The target was phosphoribosylpyrophosphate synthetase from Saprospiraceae, possibly a single domain of it.

Target sequence: MILDKYDTLMVAVDDLTAKGYTDTFKARKQVVEALYAKQEFDPEDLRIVKTYRFDGMTNPSDDVELFAIMANDGTMGTLVHSYGAEEDQNADMIKKIKFA

Starting nanobody, numbered sequentially along the chain: EVQLVESGGGQVETGGSLRLSCQASGSFSSINVMAWFRQRPGKEREFVATINLKTGKTTYGSSVKGRFTISRDNAKSTVYLQMNSLKPEDTAVYYCYALSRTWTSWGQGTQVTVSS

Predicted complex (target, then binder):
């Protein structure tokens, strides 16, 4: 959907937080952690509701993806994955998370 | 997997109320979370409300908090969305969503139109 495109990552995170995605997810090697709920999830317990991409115009490794995620206990949050940053997120774990 | 059928949509004036229903066919007890999403004209589908069917915990998007209430009736395998103080910006197709560990399901949607 083109019409709800966000100008920047920060605007997107702020808007998603206002829309109920108030937790932050970290994809670890073995689990996905919700930092505020202090819960660990297997990837099949999660669904990606929407994905947003922000291009790092000079190098594809600077791209950032933002995921809006719902967990099977009702926890909702965002996950930010930057290909050019240090390994904050386990990319293989993210790939296991199905769409809603 | 279950089928979800929404009902209760329609046209209402600003300030009015509607109650949406989402009835699940099949194994209601296997559902962990039910939610309402909506899609406003020209916008992406957005979160409205959730209910954890095991604990009863509810959450809401900020634009509807205080005006909308999600609830359930386990005996009827049904989740409701009570919509009060409706505004034109609430005009959307409302979708019911069910999340289990092994499957998900979307309803077909019900139109809500709020006129000024």
């Amino acid at each position: 959907m083109i019409l709800d495109k966000y100008d920047t990552l920060m605007v997107a995170v702020d808007d998603l937080t206002a829309k109920g995605y108030t937790d932050t997810f970290k994809a670890r090697k073995q689990v996905v952690e919700a930092l505020y709920a202090k819960q660990e999830f297997d990837p099949e317990d999660l669904r990606i509701v929407k994905t947003y991409r922000f291009d790092g115009m000079t190098n594809p490794s600077d791209d950032v993806e933002l995921f809006a995620i719902m967990a099977n206990d009702g926890t909702m949050g965002t996950l930010v994955h930057s290909y050019g940053a240090e390994e904050d997120q386990n990319a293989d774990m993210i790939k296991k998370i199905k769409f809603a | 997997e279950v089928q979800l059928v929404e009902s209760g949509g329609g046209q209402v004036e600003t300030g009015g109320s509607l109650r949406l229903s989402c009835q699940a066919s099949g194994s209601f007890s296997s559902i962990n979370v039910m939610a309402w999403f909506r899609q406003r004209p020209g916008k992406e589908r957005e979160f409205v409300a959730t209910i954890n069917l095991k604990t009863g915990k509810t959450t809401y998007g900020s634009s509807v908090k205080g005006r909308f209430t999600i609830s359930r009736d386990n005996a009827k395998s049904t989740v409701y969305l009570q919509m009060n103080s409706l505004k034109p910006e609430d005009t959307a197709v409302y979708y019911c969503y069910a999340l289990s560990r092994t499957w998900t399901s979307w309803g077909q949607g019900t139109q809500v139109t709020v006129s000024s």

All structures and effects on binding here are a prediction model's plausible guesses, not measurements.

## Variant 1: N52->Y + R101->T

Binder N52, in CDR2, hydrogen-bonded to the backbone of target D73, while R101, in CDR3, formed salt bridges with target D42, E44 and D45. In two words, predicted binding was far worse. The model could not place the variant with confidence. Threonine cannot offset that cluster of negative charge, and tyrosine may have been too large for the backbone contact, so either mutation could have been responsible.

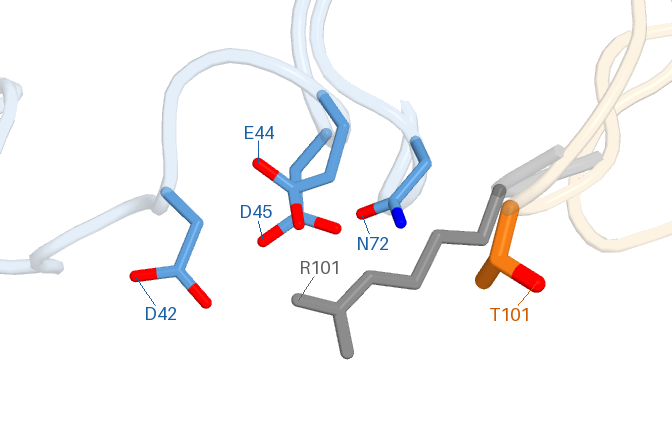
R101->T laid onto the earlier design's pose near target D42, E44, D45 and N72, with the old side chain gray, the new one orange and target residues blue. Throughout, dashed lines are the polar contacts of just the one model drawn; the text goes by what most predictions agree on, which may be fewer bonds.

## Variant 2: L99->V + R101->K

In CDR3, L99 packed against target R47, M70 and N72, and R101 paired with the acidic cluster. As for these mutations, the binder ended up with much weaker predicted binding. No reliable complex emerged. Both look conservative, but valine is shorter than leucine, and lysine lacks the broad guanidinium group that lets arginine engage several carboxylates.

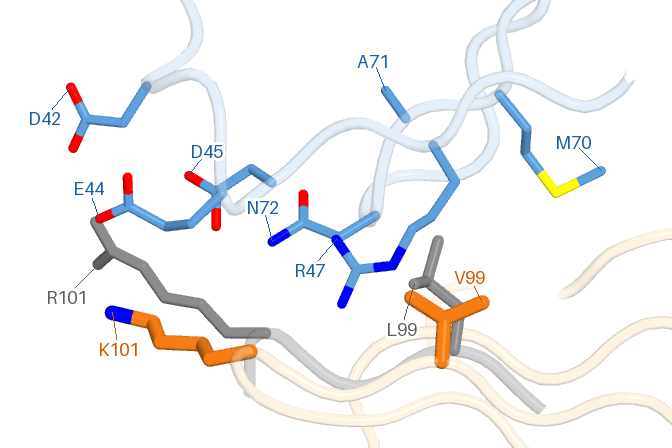
L99->V + R101->K with target D42, E44, D45, R47, M70 and N72.

## Variant 3: K57->R

K57, in CDR2, had no lasting contact with the target. With this mutation made, the binder was predicted to bind about equally well. Arginine found no steady partner either, which probably explains the indifference. The starting design remained the incumbent.

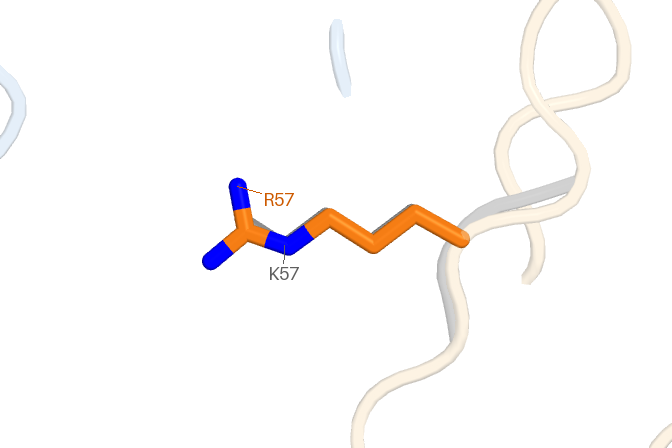
K57->R, with no target residue near enough to draw.

## Variant 4: T104->Y

T104, in CDR3, lay against target R47. In silico, the variant's affinity fell far below the incumbent's. Its position on the target became uncertain. Tyrosine often stacks well on arginine, but this spot probably lacked room for a ring.

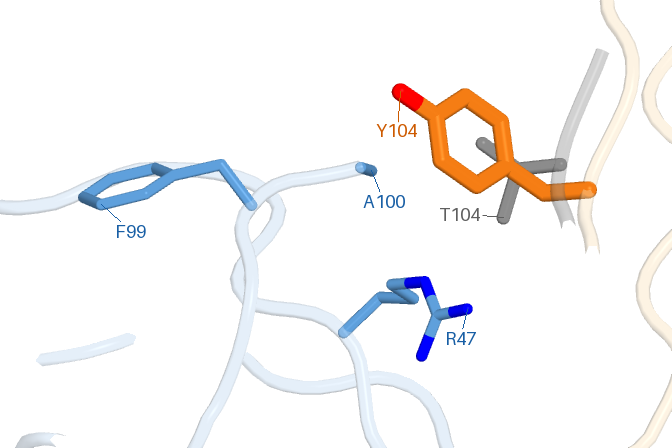
T104->Y with target R47, F99 and A100.

## Variant 5: A35->V + T59->V

A35, in CDR1, grazed target M70, and T59, in CDR2, grazed target G74. The predicted effect on target engagement was a large reduction. No dependable binding geometry was found. Valine might have crowded position 35 or removed a useful hydroxyl at 59, but such faint contacts do not explain the size of the loss.

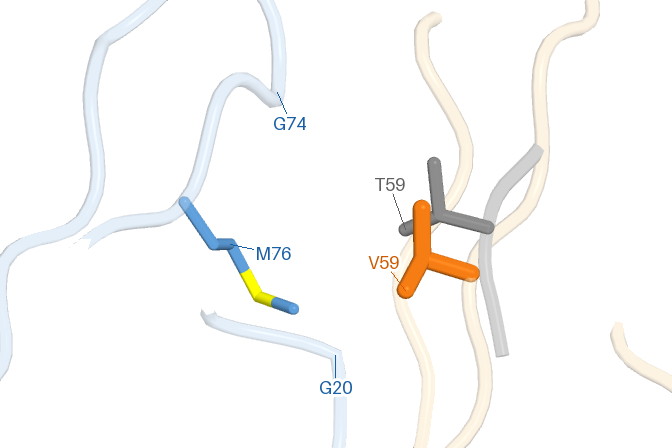
T59->V with target G20, G74 and M76.

## Variant 6: K57->R + L99->M

Binder K57 had no steady partner, whereas L99 rested on target R47, M70 and N72. For predicted binding, the pair was beneficial, and both mutations entered the incumbent. M99 kept leucine's contacts and added target L46 and A71, while R57 still made no lasting contact. Since K57->R alone had been neutral, methionine probably deserved the credit: its long, flexible chain could follow the target's strands more closely than branched leucine.

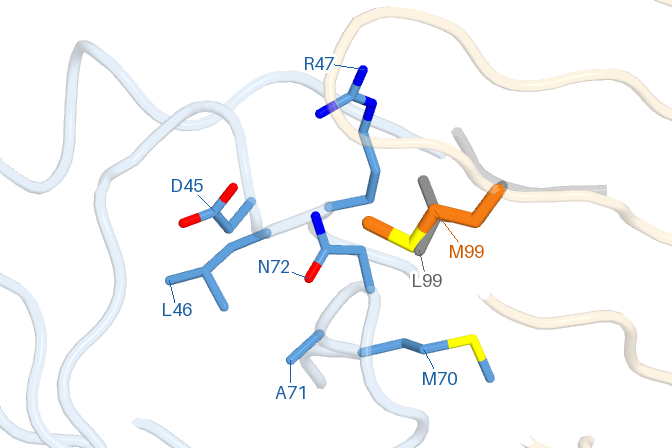
L99->M with target L46, R47, M70, A71 and N72.

## Variant 7: T59->I + Y97->G

Binder T59 only brushed target G74, while Y97, in CDR3, packed against target M70 and A100. Put briefly, the prediction was much worse. The model settled on no convincing pose. Glycine removed a whole ring from a nonpolar contact and may have loosened the backbone, although isoleucine at 59 could also have contributed.

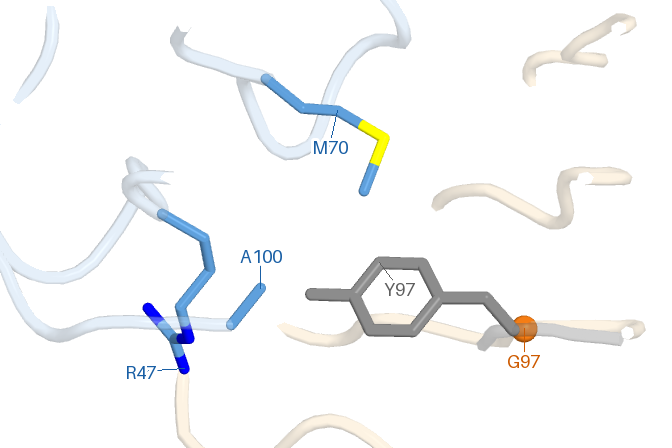
Y97->G with target R47, M70 and A100.

## Variant 8: N32->F + V33->F

In CDR1, N32 touched target N72, and V33 sat against target N72, D73 and G74. As for the two phenylalanines, they left the binder with far poorer predicted binding. The complex could not be modelled confidently. Two bulky rings were probably too much for a polar turn that smaller residues already met closely.

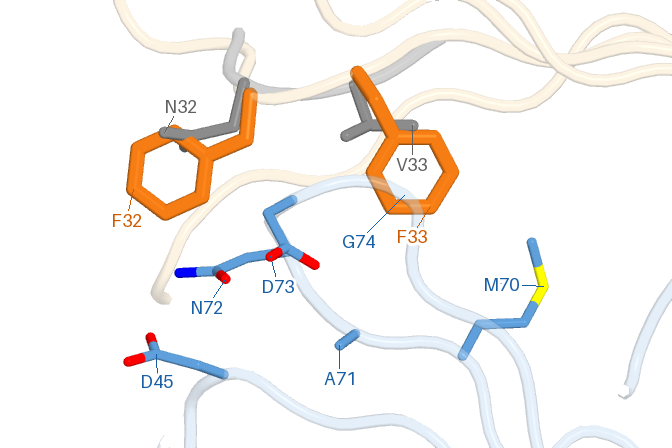
N32->F + V33->F with target M70, N72, D73 and G74.

## Variant 9: S100->R

S100, in CDR3, made only glancing contact with target N72. Once it became arginine, the binder was expected to bind worse. R100 just grazed target R47, and binder framework residue F47 lost its packing on target M70. The new positive charge gained no salt bridge and may have been repelled by that target arginine.

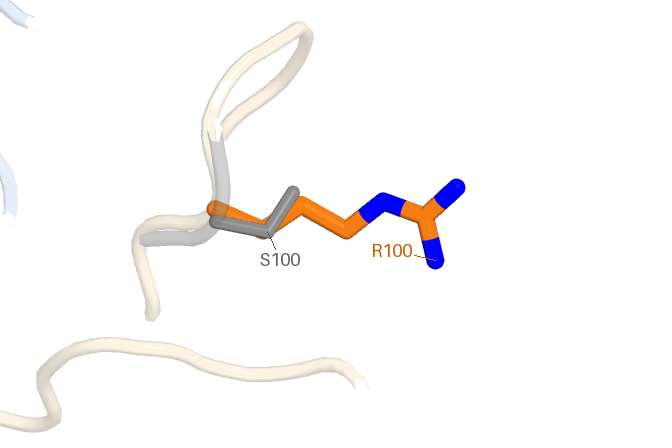
S100->R, with no target residue close enough to be shown.

## Variant 10: V33->A + M99->L

Binder V33 packed against target N72, D73 and G74, and M99 spanned target L46, R47, M70, A71 and N72. Computed affinity declined sharply relative to the incumbent. A33 hardly reached its former partners, and L99 kept only M70 and N72. Binder E44, in the framework, also lost its contacts with target D4 and Y52. Shortening two side chains around target N72 probably loosened the fit more widely.

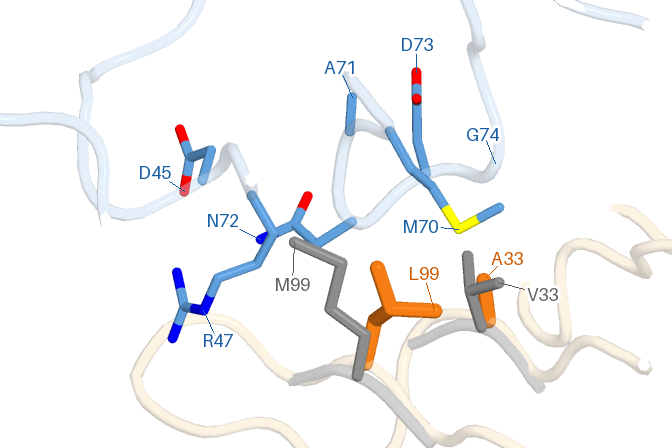
V33->A + M99->L with target R47, M70, A71, N72, D73 and G74.

## Variant 11: S100->D + W103->F

In CDR3, S100 skimmed target N72 and W103 skimmed target R47. Modelled target engagement improved, and this variant became the incumbent. D100 and binder R101 gained hydrogen bonds to target R47 involving backbone atoms, while F103 still touched it only lightly. Binder N52 gained packing on target D73, and binder E44 lost its contacts with target K50 and the like-charged D4. CDR3 may have settled better along R47, though neither mutation was tested alone.

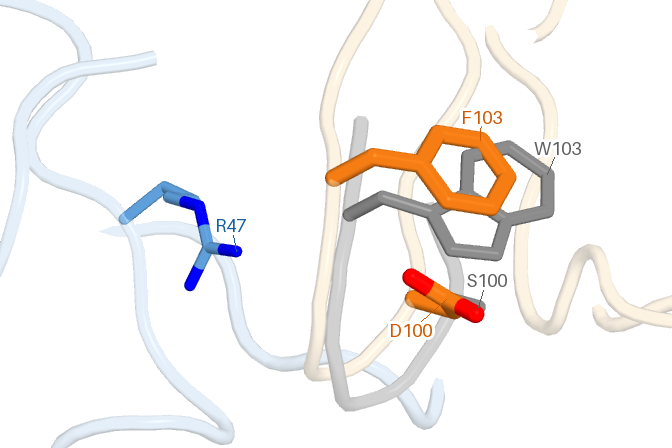
S100->D + W103->F with target R47.

## Variant 12: T50->Y + T102->Y

T50, in CDR2, lightly touched target M70, G74 and M76, and T102, in CDR3, lightly touched target R47. For predicted binding, the tyrosines were strongly detrimental. No trustworthy pose resulted. A light contact need not mean spare room, and either ring may have overfilled its space.

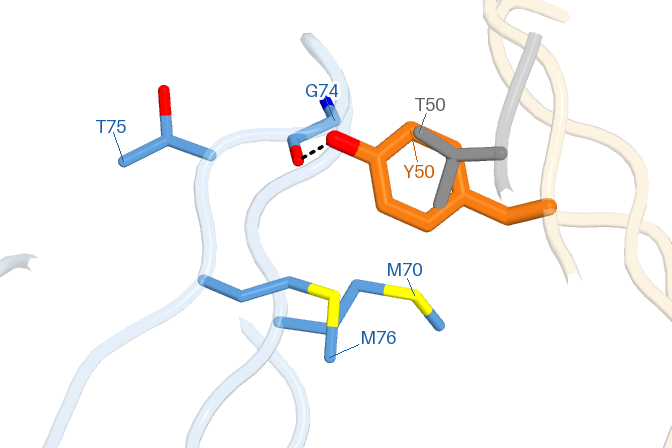
T50->Y with target M70, G74, T75 and M76.

## Variant 13: N52->R + R101->Y

Binder N52 packed on target D73 and hydrogen-bonded to its backbone. Binder R101 bridged the acidic cluster and made a backbone hydrogen bond with target R47. The predicted verdict, in short, was far worse. The binder could not be placed reliably. Tyrosine gave up the salt bridges, and arginine at 52, though opposite in charge to D73, may have been too long for asparagine's close contact.

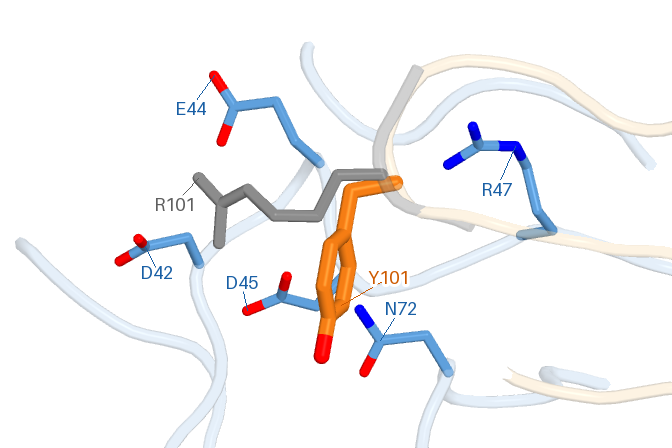
R101->Y laid onto the earlier design's pose near target D42, E44, D45, R47 and N72.

## Variant 14: R101->S + T102->S

Binder R101 paired with target D42, E44 and D45, and T102 grazed target R47. As for the two serines, the binder ended up binding worse in the model. S101 hydrogen-bonded to target D45 and N72, S102 still grazed target R47, and binder N52 lost its packing on target D73. Neutral hydrogen bonds were apparently only a partial substitute for salt bridges.

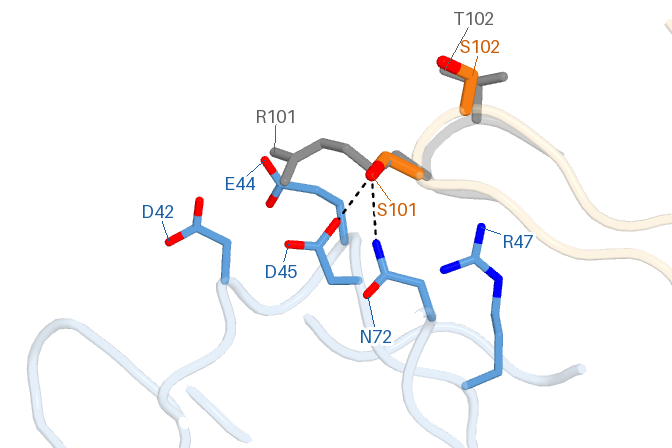
R101->S + T102->S with target D42, E44, D45, R47 and N72.

## Variant 15: T104->S

Binder T104 packed against target R47. With serine in its place, the binder was predicted to bind better, and the mutation was carried forward. S104 retained that contact, while binder F47 lost its packing on target Y21. No new contact explained the gain. Taken with the tyrosine result, it suggested a tight spot where shedding a methyl group eased the fit.

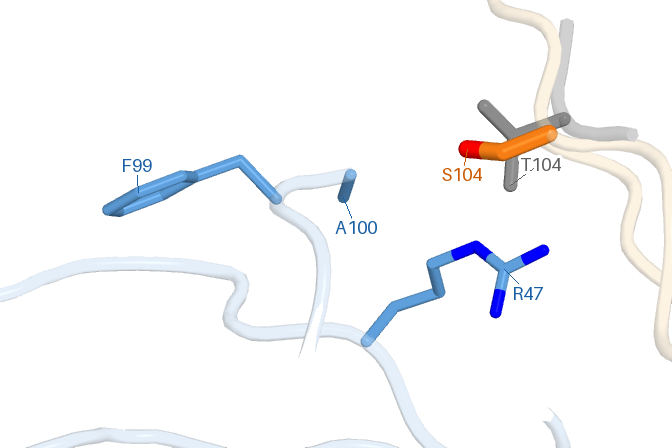
T104->S with target R47, F99 and A100.

## Variant 16: T50->L + D100->S

Binder T50 sat at the edge of contact with target M70, G74 and M76, and D100 made a backbone hydrogen bond with target R47. In silico, affinity improved over the incumbent's, and both mutations were kept. L50 packed on target G74 and M76, and binder framework residue E46 gained a salt bridge with target K19. The restored S100 kept the hydrogen bond, so that bond did not need aspartate. Leucine plausibly filled a nonpolar gap without tyrosine's bulk, although its effect was not isolated.

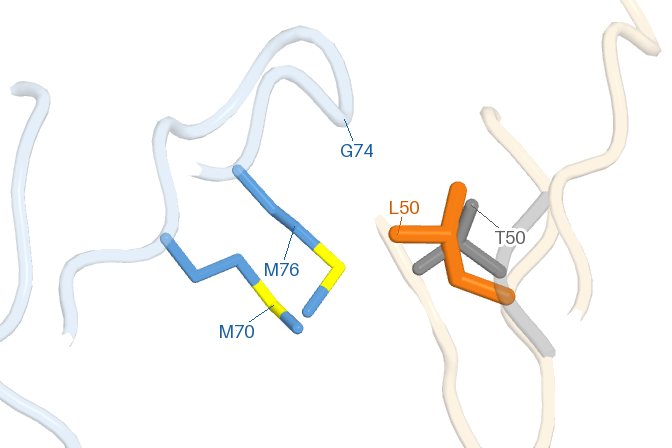
T50->L with target M70, G74 and M76.

## Variant 17: Y97->R + S100->R

Binder Y97 lay against target M70 and A100, and binder S100 made the backbone hydrogen bond with target R47. Predicted target engagement was greatly reduced. The model offered no credible complex. S100->R had already been unfavorable alone, and arginine at 97 probably compounded this by putting a charge on a nonpolar patch near target R47.

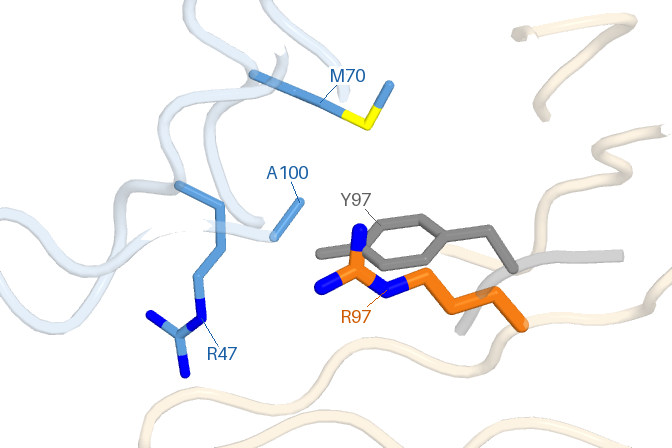
Y97->R with target R47, M70 and A100.

## Variant 18: V33->N + Y97->R

Binder V33 packed against target N72 and D73, and Y97 against target M70 and A100. For binding as modelled, this pair was highly detrimental. The pose was left in doubt. Both mutations replaced packing surfaces with groups that are costly to bury without polar partners, which may explain the loss.

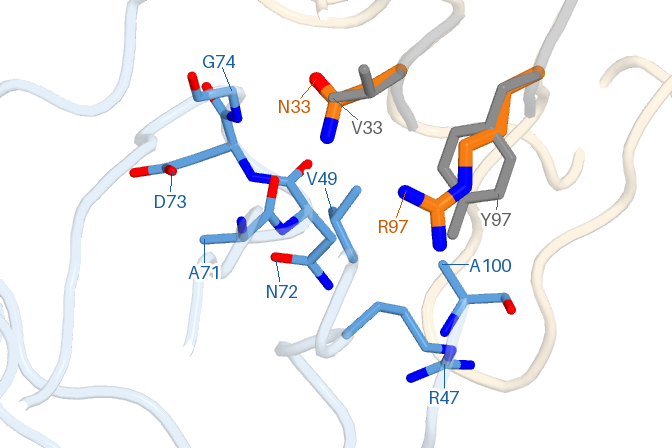
V33->N + Y97->R laid onto the earlier design's pose near target R47, V49, N72, D73 and A100.

## Variant 19: V33->A + M99->F

Binder V33 contacted target N72 and D73, and M99 contacted target R47, M70, A71 and N72. Summed up, predicted binding was much worse. A33 kept only N72, and F99 lost A71. Binder N52 moved its hydrogen bond from the backbone of target D73 to that of N72, and binder L50 traded target M76 for M70. Binder E46 lost its salt bridge with target K19, and binder E44 again approached the like-charged target D4. A smaller side chain beside a rigid ring probably shifted the whole binder.

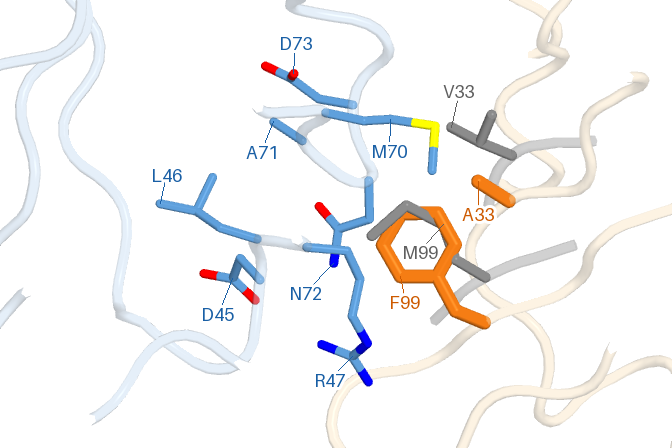
V33->A + M99->F with target R47, M70, A71, N72 and D73.

## The resulting design

The best design was variant 16, which differed from the start by T50->L + K57->R + L99->M + W103->F + T104->S. Its modelled interface was confident, and its predicted binding was far better than that of the starting nanobody.

Final sequence: EVQLVESGGGQVETGGSLRLSCQASGSFSSINVMAWFRQRPGKEREFVALINLKTGRTTYGSSVKGRFTISRDNAKSTVYLQMNSLKPEDTAVYYCYAMSRTFSSWGQGTQVTVSS

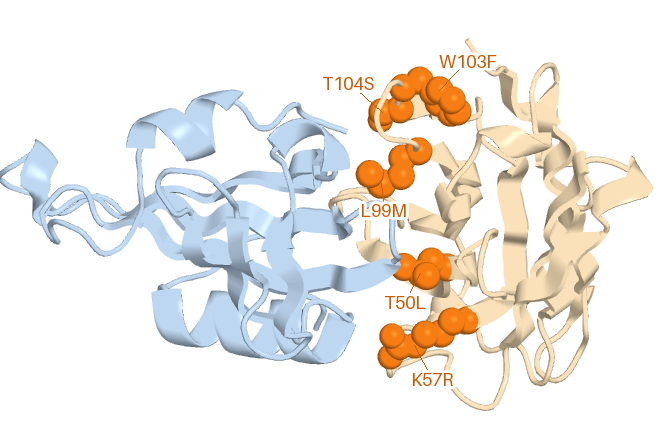
The whole final complex, with the target pale blue, the binder pale orange and side chains that differ from the start as orange spheres.

## What the target favored

The predictions favored nonpolar packing on the target's strands around M70. On the binder, this meant flexible methionine at 99, tyrosine at 97 and leucine at 50, supported by framework F37, F47 and W106. Valine at 33 and asparagines at 32 and 52 met the target's N72 and D73 turn, and every variant that changed them fared much worse, though always with a second mutation present.

The target's acidic cluster favored arginine at binder position 101, which finally formed salt bridges with D42 and D45. No variant replacing it matched the incumbent, even with lysine. Along target R47, the predictions favored backbone hydrogen bonds from binder positions 100, 101 and 103, with serine or aspartate at 100 and a small serine at 104. Position 57 accepted lysine or arginine.

The clearest things to avoid, each predicted to be unfavorable alone, were tyrosine at binder position 104 and arginine at 100. Paired mutations also argued against rings at 32, 33, 50, 99 and 102, against shrinking V33, and against glycine or arginine at 97.